Designing an antibody Fv against a DUF3293 protein from Thioalkalivibrio

A glutamine near the end of a helix is the most distinctive residue of this site on the target, a DUF3293 domain-containing protein from an unclassified Thioalkalivibrio. The binder is an antibody Fv, and residues are numbered sequentially along each chain. All structures and binding outcomes here are computed predictions, untested by experiment.

Target sequence: MLLRIGQRDPRLEAAVQAQGVKQASLLTAWNPRSDPLPEPENRARQARLERELAQAGWRCWPTVHRDPAGRWADEPGCCVLGMGAAELDTWMVGFDQNAAVVIEPPGTPRLVWHPALRSAG

Starting Fv: VH: EVQLVESGGGLVQPKGSLKLSCAASGFTFRGGFMNWVRQAPGKGLEWVARILVLGDTPVTYYADSVKDRFTISRDDSQSMLYLQMNNLKTEDTAMYYCVRLGLEYWGQGTSVTVSS VL: DIQMTQSPASLSASVGETVTITCRASGNINNNLAWFQQKQGKSPQLLVYNADKLQDGVPSRFSGSGSGTQYSLKINSLQPEDFGSYYCQHSSIKSMTFGGGTKLEIK

Predicted starting complex, target first:
Amino acid sequence: MLLRIGQRDPRLEAAVQAQGVKQASLLTAWNPRSDPLPEPENRARQARLERELAQAGWRCWPTVHRDPAGRWADEPGCCVLGMGAAELDTWMVGFDQNAAVVIEPPGTPRLVWHPALRSAG
Amino acid sequence: EVQLVESGGGLVQPKGSLKLSCAASGFTFRGGFMNWVRQAPGKGLEWVARILVLGDTPVTYYADSVKDRFTISRDDSQSMLYLQMNNLKTEDTAMYYCVRLGLEYWGQGTSVTVSS
Amino acid sequence: DIQMTQSPASLSASVGETVTITCRASGNINNNLAWFQQKQGKSPQLLVYNADKLQDGVPSRFSGSGSGTQYSLKINSLQPEDFGSYYCQHSSIKSMTFGGGTKLEIK
Repeated sequence: MLLRIGQRDPRLEAAVQAQGVKQASLLTAWNPRSDPLPEPENRARQARLERELAQAGWRCWPTVHRDPAGRWADEPGCCVLGMGAAELDTWMVGFDQNAAVVIEPPGTPRLVWHPALRSAG
Repeated sequence: EVQLVESGGGLVQPKGSLKLSCAASGFTFRGGFMNWVRQAPGKGLEWVARILVLGDTPVTYYADSVKDRFTISRDDSQSMLYLQMNNLKTEDTAMYYCVRLGLEYWGQGTSVTVSS
Repeated sequence: DIQMTQSPASLSASVGETVTITCRASGNINNNLAWFQQKQGKSPQLLVYNADKLQDGVPSRFSGSGSGTQYSLKINSLQPEDFGSYYCQHSSIKSMTFGGGTKLEIK
């Protein structure tokens, strides 16, 4: 499923709700810290993320993430069912990702920053 | 390269105690999830324990066979995983492997023998 | 908890043959299943994850399939280096379960 980051997607919202969960997260292993990597390395990183999410007991749907502003190329990712902000810090740290997205239907997706980048609250 | 090196195995009497260690290198240990898996001589693989980090709090899970006797822990500053084994039984005799989540990297194992 | 029933317990085959090892879960595991190879005296090595995804560096003669409660590992054109034990494995957030293993002997 192609998703435009930062925008509501009624298809995704309906699918998440149909699974009986109140939330989901969008996560990727592509281009750690926004530094471009060769495609084979990015594919290996994404495969590792998918294995580790499954081994940690999470169910995931494959997604493609698009920057609506066109600043970066489409990236493979996962929609992780049931995952919210409380769980995301571990995965962002483990995969050196600057940010991830929480989906809490209905509503606009929420950006969650890596702990090292988070402003004091 | 990812390396996992177990140590601390040996011969111990029933009801004794032993602490296993695993030194990790080649990946970001903070934020990584870890497991202990064991294999009795001539037998299959058996999961023992795992440690997951959710937010700031480590969460631990144990196989029923070791619950309340074994304690998994970690030291992120030294990239070390531990297994404290108390009240050991002969059925705990096995090779113990340190395994990263995702299961593509296993240590070489450390042998534990529990015998009178 | 999910129980994994793996069969056969042992298997003997000739080089060049095709063999299939099966694993049945006691409930739906949603393709959360991996296959491992263990050669004598060595640590296990991951072959397949998420039911049908081949780990990097694993020869394409290995393949995984299945869904729901029934899963298989297939080895086409068996080679001498494929001798060893094979395990299926499932994880939930709270636990990990291995099948009983299959010892593959090359004739």

The glutamine is target Gln55, which sits between the heavy and light CDR3 loops. Target Arg51 and Glu52 lie about a turn earlier on the same helix, and the heavy chain also reaches a second helical stretch around target Thr90. The starting Fv is the current lead until a variant improves on it.

Trial 1. Heavy Glu104Asp shortens an acidic CDR-H3 residue that forms a salt bridge with target Arg51 but also lies near the negative charge of target Glu52. Predicted binding is stronger, and this variant becomes the current lead. Asp104 keeps the salt bridge, packs against Arg51 and no longer crowds Glu52, so the shorter side chain probably retains the attraction with less repulsion. The surroundings adjust too: heavy Leu101 takes over contact with target Trp91 from heavy Phe33, and light Ser91 gains a hydrogen bond to the backbone of target Gln55.

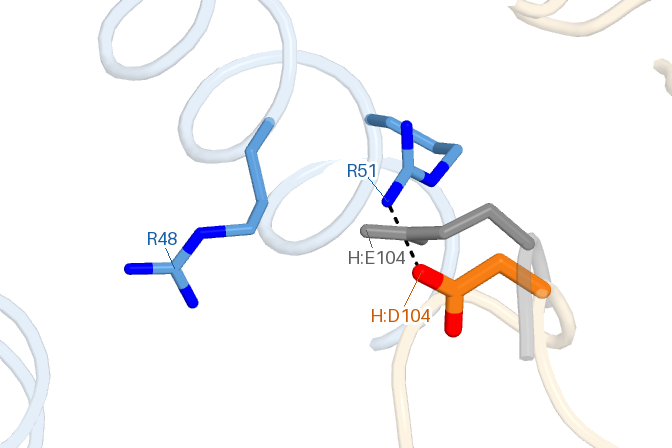
Heavy Glu104Asp near target Arg48 and Arg51, with the old side chain gray, the new one orange and target residues blue. Dashes in these pictures mark polar contacts in a single prediction; the description keeps to bonds found in a majority of the models.

Trial 2. Heavy Leu101Tyr + light Asn32Val alters both chains. The CDR-H3 leucine rests against target Glu52, Gln55, Ala56 and Trp91, while the CDR-L1 asparagine contacts target Ala54 and hydrogen bonds to its backbone. The pair makes predicted binding much weaker and is dropped. The Fv docks differently, with Tyr101 just grazing target Arg118 and Val32 grazing target Leu117. Tyrosine may be too large for the leucine's niche, and valine's side chain cannot hydrogen bond, but their effects cannot be separated.

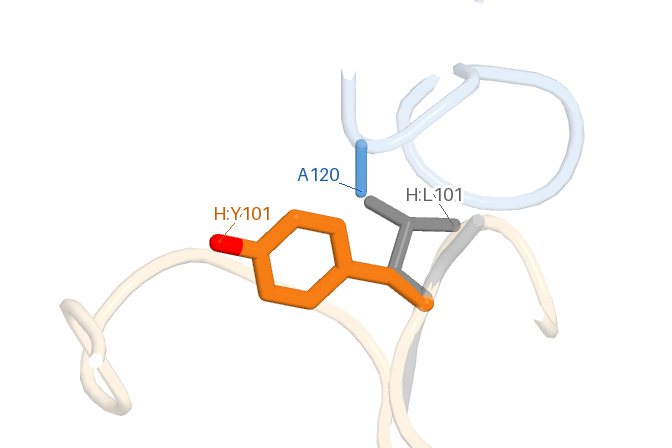
Heavy Leu101Tyr with target Ala120, the old binder laid onto the new pose.

Trial 3. Light Asn50Gly removes a CDR-L2 side chain at a position that hydrogen bonds to the backbone of target Glu50. Predicted binding falls sharply, so the asparagine stays. Glycine makes no lasting contact with the target. The missing bond is the likely cause, perhaps compounded by a more flexible loop.

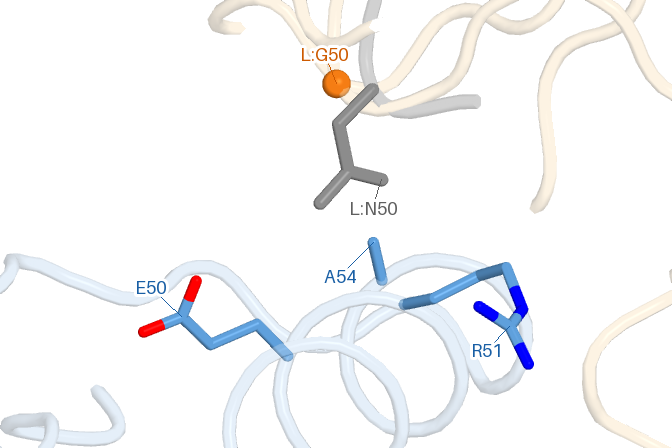
Light Asn50Gly beside target Glu50, Arg51 and Ala54.

Trial 4. Light Gln89Leu puts a hydrocarbon side chain where a CDR-L3 amide hydrogen bonds to target Gln55. The result is weaker predicted binding, and the current lead stands. Leu89 has no stable target contact, and heavy Arg50 also loses its bond to the backbone of target Gln55. New CDR-H1 contacts with target Trp91, Val93 and Asp96 do not compensate. The target's glutamine seems to need a polar partner here.

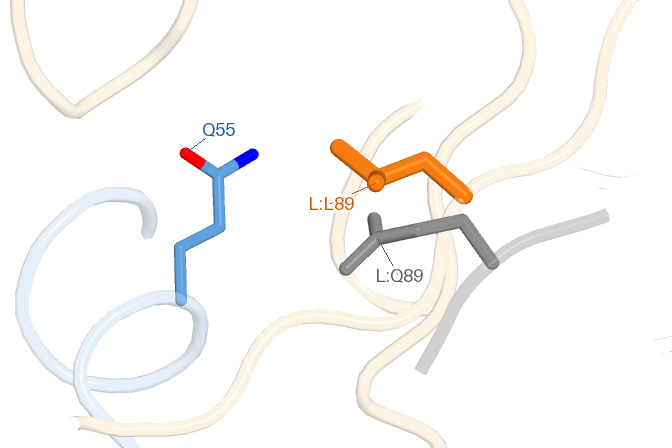
Light Gln89Leu next to target Gln55.

Trial 5. Heavy Leu101His + light Ser91Thr changes two neighbors of target Gln55. The leucine packs against it and against target Glu52, Ala56 and Trp91, and the serine hydrogen bonds to both its side chain and its backbone. Predicted binding is far weaker, and neither replacement is kept. No reliable complex emerges, so there are no new contacts to inspect. Histidine may be a poor substitute for aliphatic packing, or threonine's extra methyl may crowd the glutamine.

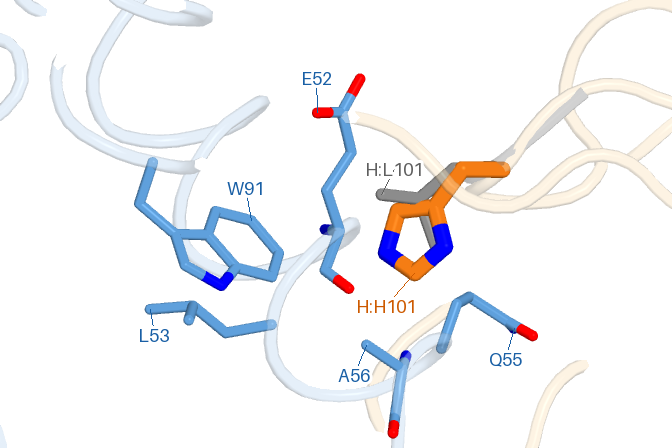
Heavy Leu101His, with the variant laid onto the earlier pose near target Glu52, Leu53, Gln55, Ala56 and Trp91.

Trial 6. Heavy Gly32Asp + heavy Arg50Glu introduces two acids. The CDR-H1 glycine has no regular target contact, whereas the CDR-H2 arginine hydrogen bonds to the backbone of target Gln55. This combination is rejected, with much weaker predicted binding and an uncertain placement of the Fv. Glutamate cannot donate a hydrogen bond to a backbone carbonyl as arginine can, which may explain the loss, though the aspartate could also contribute.

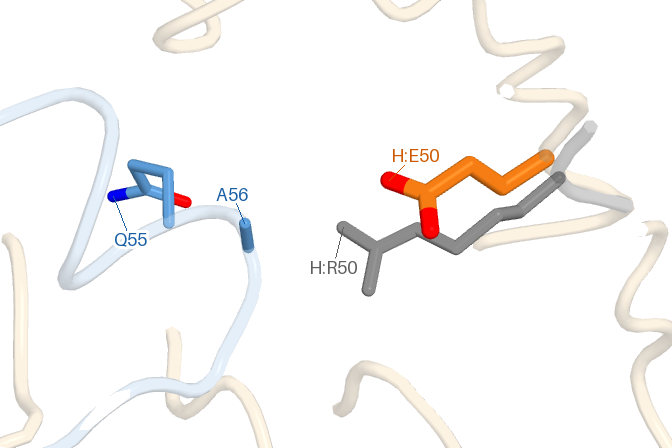
Heavy Arg50Glu, with the variant superimposed on the earlier pose beside target Gln55 and Ala56.

Trial 7. Heavy Gly32Asp + light Asn32Lys pairs the same glycine replacement with a long, positive side chain at the position that bonds to the backbone of target Ala54. Again predicted binding is far weaker than for the current lead, which stays. The Fv finds no convincing pose. Lysine may fit poorly against the helix end, but aspartate might instead distort CDR-H1. Heavy Gly32Asp is common to this trial and the previous one, without being tested alone.

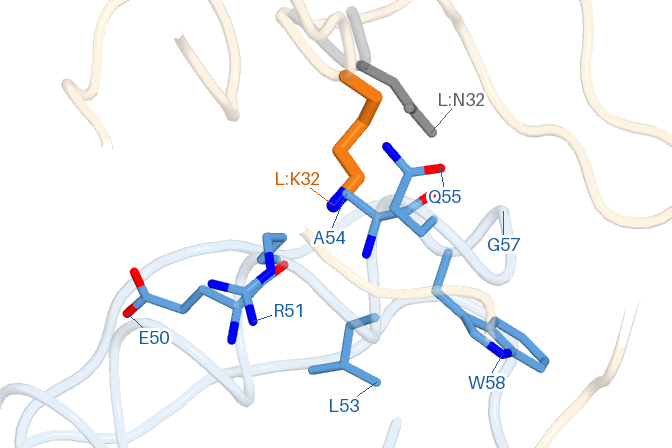
Light Asn32Lys, with the variant laid onto the earlier pose near target Glu50, Arg51 and Leu53 to Trp58, with Ala56 omitted.

Trial 8. Light Tyr49Asp replaces a framework aromatic that packs against target Arg51. A large drop in predicted binding rules it out, and the complex can no longer be modelled with confidence. An acid beside an arginine might look attractive, but Arg51 already pairs with heavy Asp104. The tyrosine probably supplies a broad supporting surface that a short carboxylate cannot.

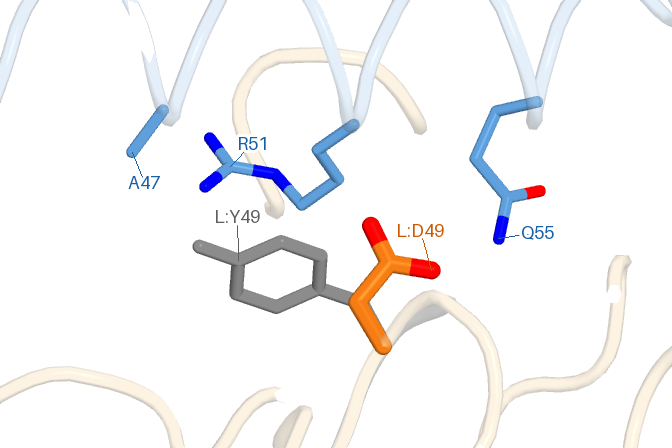
Light Tyr49Asp, with the variant placed on the earlier pose beside target Ala47, Arg51 and Gln55.

Trial 9. Light Asn30Tyr + light Asn32Gln enlarges two CDR-L1 residues. Asn30 touches target Arg59, and Asn32 contacts target Ala54 and bonds to its backbone. Together they give stronger predicted binding, and both enter the current lead. Tyr30 packs on Arg59, while Gln32 keeps the Ala54 interactions and adds a hydrogen bond to the backbone of target Trp58. The longer amide appears to reach the loop beyond the helix, and an aromatic ring is a good partner for arginine. Either or both could account for the gain.

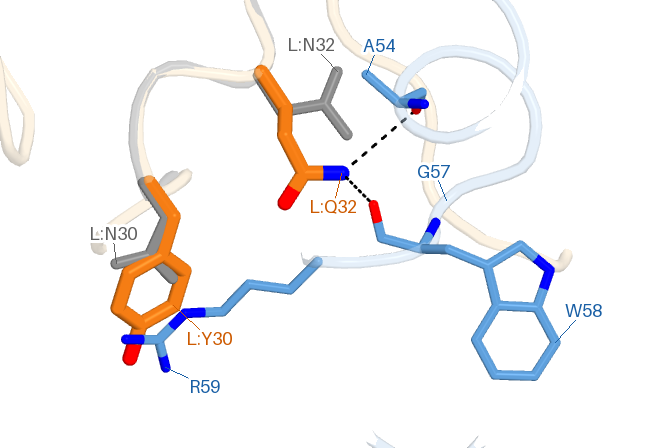
Light Asn30Tyr + light Asn32Gln alongside target Ala54, Gly57, Trp58 and Arg59.

Trial 10. Heavy Gly102Asn + heavy Asp104Glu changes two CDR-H3 contacts with target Arg51: the glycine's backbone hydrogen bond and the aspartate's salt bridge. Predicted binding becomes much weaker, leaving the current lead unchanged. No dependable pose is found. Glutamate reverses the gain of trial 1, but the starting Fv did dock with it. That casts suspicion on adding a side chain at position 102, although this trial does not isolate it.

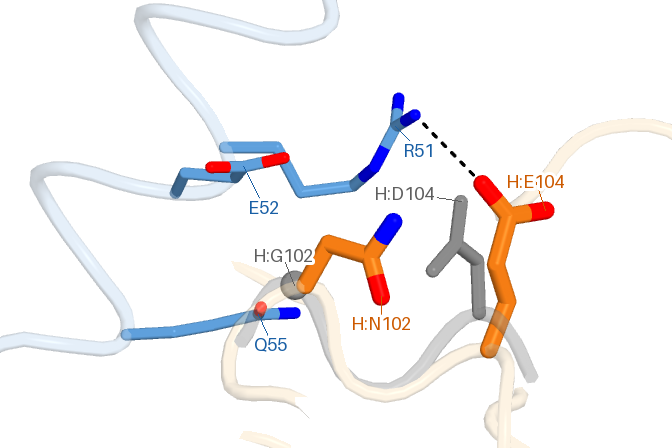
Heavy Gly102Asn + heavy Asp104Glu near target Arg51, Glu52 and Gln55.

Trial 11. Light Ile93Pro + light Met96His modifies CDR-L3, where the isoleucine lies against target Gly57 and Trp58 and the methionine makes no consistent target contact. The variant is discarded because predicted binding is far weaker. Its position on the target is unresolved. Proline could reshape the loop that carries light Ser91, and histidine could disturb packing between the two antibody chains, but both explanations are tentative.

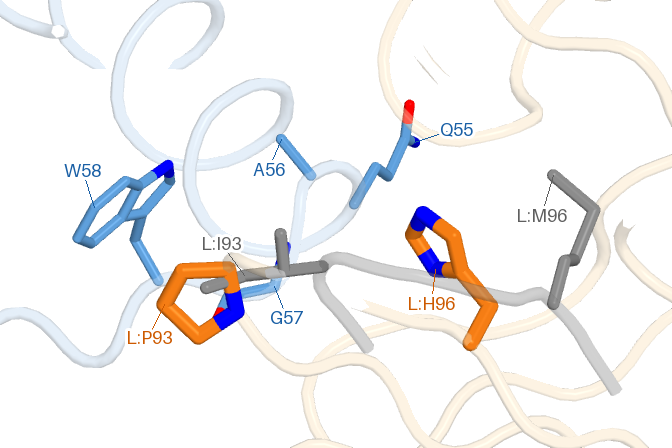
Light Ile93Pro + light Met96His near target Gln55, Ala56, Gly57 and Trp58.

Trial 12. Heavy Gly31Asn + heavy Gly55Arg adds side chains to CDR-H1 and CDR-H2. Gly31 only brushes target Thr90, and Gly55 has no steady partner. Predicted binding strengthens, making this the current lead. Arg55 forms a salt bridge with target Asp89 and, along with heavy Leu54, packs on target Ala86. Asn31 lightly touches target Thr90 and Val93. The salt bridge is the most plausible source of the gain, though the replacements are not tested separately. The gain comes despite heavy Arg55 approaching the positive target Arg118, and despite lost hydrogen bonds from light Gln32 to target Ala54 and from light Gln55 to target Arg51.

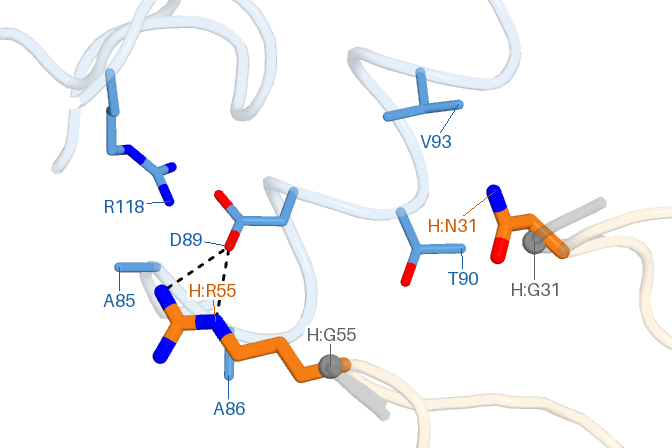
Heavy Gly31Asn + heavy Gly55Arg with target Ala85, Ala86, Asp89, Thr90, Val93 and Arg118.

Trial 13. Light Ala34Lys places a long, charged side chain at a CDR-L1 position that makes only glancing contact with target Gln55. Much weaker predicted binding follows, so alanine is retained. The model cannot settle on a bound arrangement. There is probably too little room for lysine here, and its charge would lie near target Arg51.

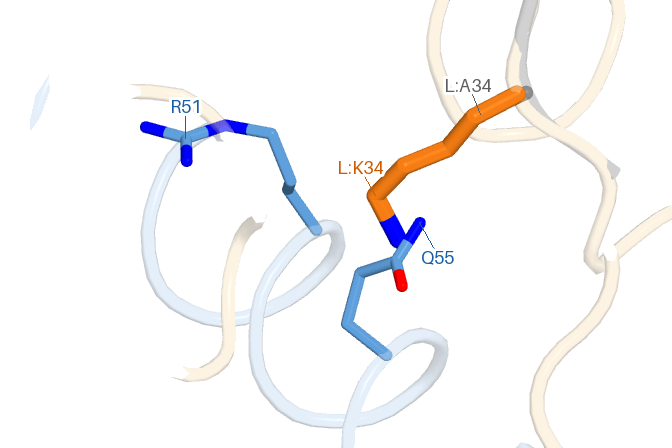
Light Ala34Lys, with the variant overlaid on the earlier pose beside target Arg51 and Gln55.

Trial 14. Heavy Leu103Gln makes a polar residue of the CDR-H3 leucine that packs on target Gln55. Predicted binding is weaker, and the replacement is not carried forward. Gln103 keeps the packing and hydrogen bonds to target Gln55, but light Gln89 and light Ser91 lose their bonds to that side chain. The new amide seems to compete with the existing partners. Recovering the bond from light Gln55 to target Arg51 is not enough to offset this.

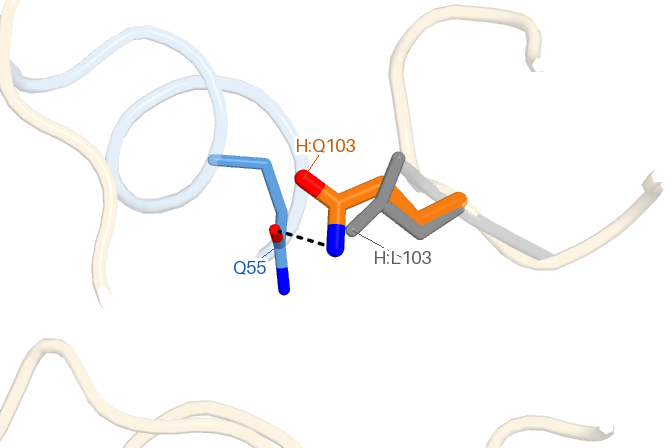
Heavy Leu103Gln beside target Gln55.

Trial 15. Heavy Leu54Phe + heavy Gly102Ala enlarges a CDR-H2 leucine that packs on target Ala86 and Glu87, and the glycine whose backbone bonds to target Arg51. With both in place, predicted binding is far weaker and the current lead holds. Phe54 only skims target Ala86 and Thr90, while Ala102 packs on target Glu52 and loses the Arg51 bond. The salt bridge from heavy Arg55 to target Asp89 and the bond from light Asn50 to target Glu50 also disappear. Extra bulk at either position may shift the Fv away from these partners.

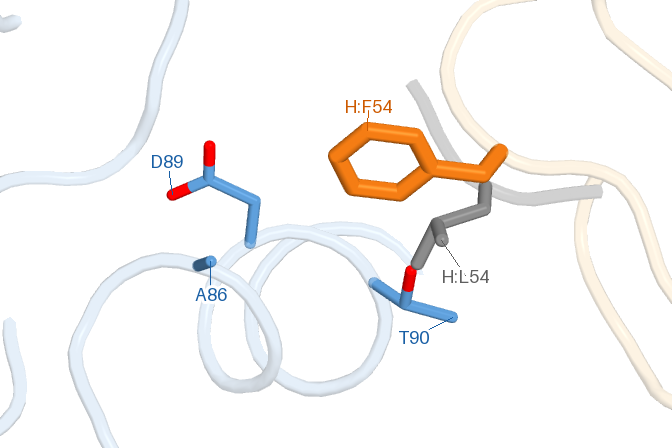
Heavy Leu54Phe with target Ala86, Asp89 and Thr90, the old binder laid onto the new pose.

The best design is the one from trial 12, carrying heavy Gly31Asn + Gly55Arg + Glu104Asp and light Asn30Tyr + Asn32Gln. Its interface is modelled with confidence, and its predicted binding is much stronger than that of the starting Fv.

Final Fv: VH: EVQLVESGGGLVQPKGSLKLSCAASGFTFRNGFMNWVRQAPGKGLEWVARILVLRDTPVTYYADSVKDRFTISRDDSQSMLYLQMNNLKTEDTAMYYCVRLGLDYWGQGTSVTVSS VL: DIQMTQSPASLSASVGETVTITCRASGNIYNQLAWFQQKQGKSPQLLVYNADKLQDGVPSRFSGSGSGTQYSLKINSLQPEDFGSYYCQHSSIKSMTFGGGTKLEIK

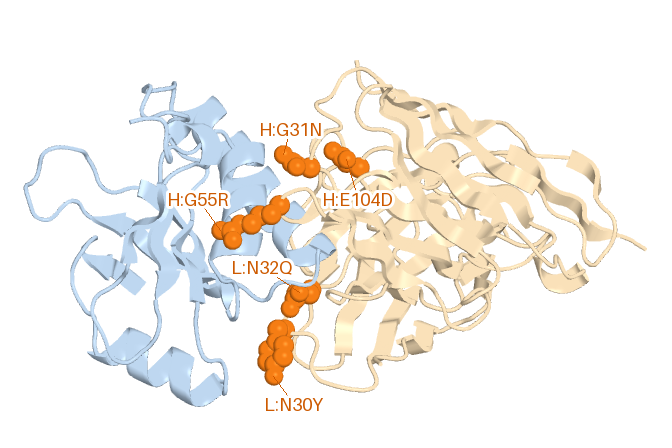
The final complex, with the target pale blue, the binder pale orange and side chains that differ from the start shown as orange spheres.

For this target, the predictions favor a precise mix of polar and nonpolar partners around target Gln55: hydrogen bonds from light Gln89 and Ser91, a backbone bond from heavy Arg50, packing from heavy Leu101 and Leu103, and a small residue at light 34. Target Arg51 is best served by a short acid at heavy 104, tyrosine at light 49 and probably glycine at heavy 102, with light Asn50 holding the neighboring target backbone.

At the edges, the favored design has an aromatic at light 30 against target Arg59, a longer amide at light 32 reaching the backbone of target Trp58, and arginine at heavy 55 pairing with target Asp89, although these all arrive in paired replacements. The predictions argue against adding bulk or charge close to target Gln55, removing or competing with its hydrogen bond partners, and trading the aromatic support of target Arg51 for another acid.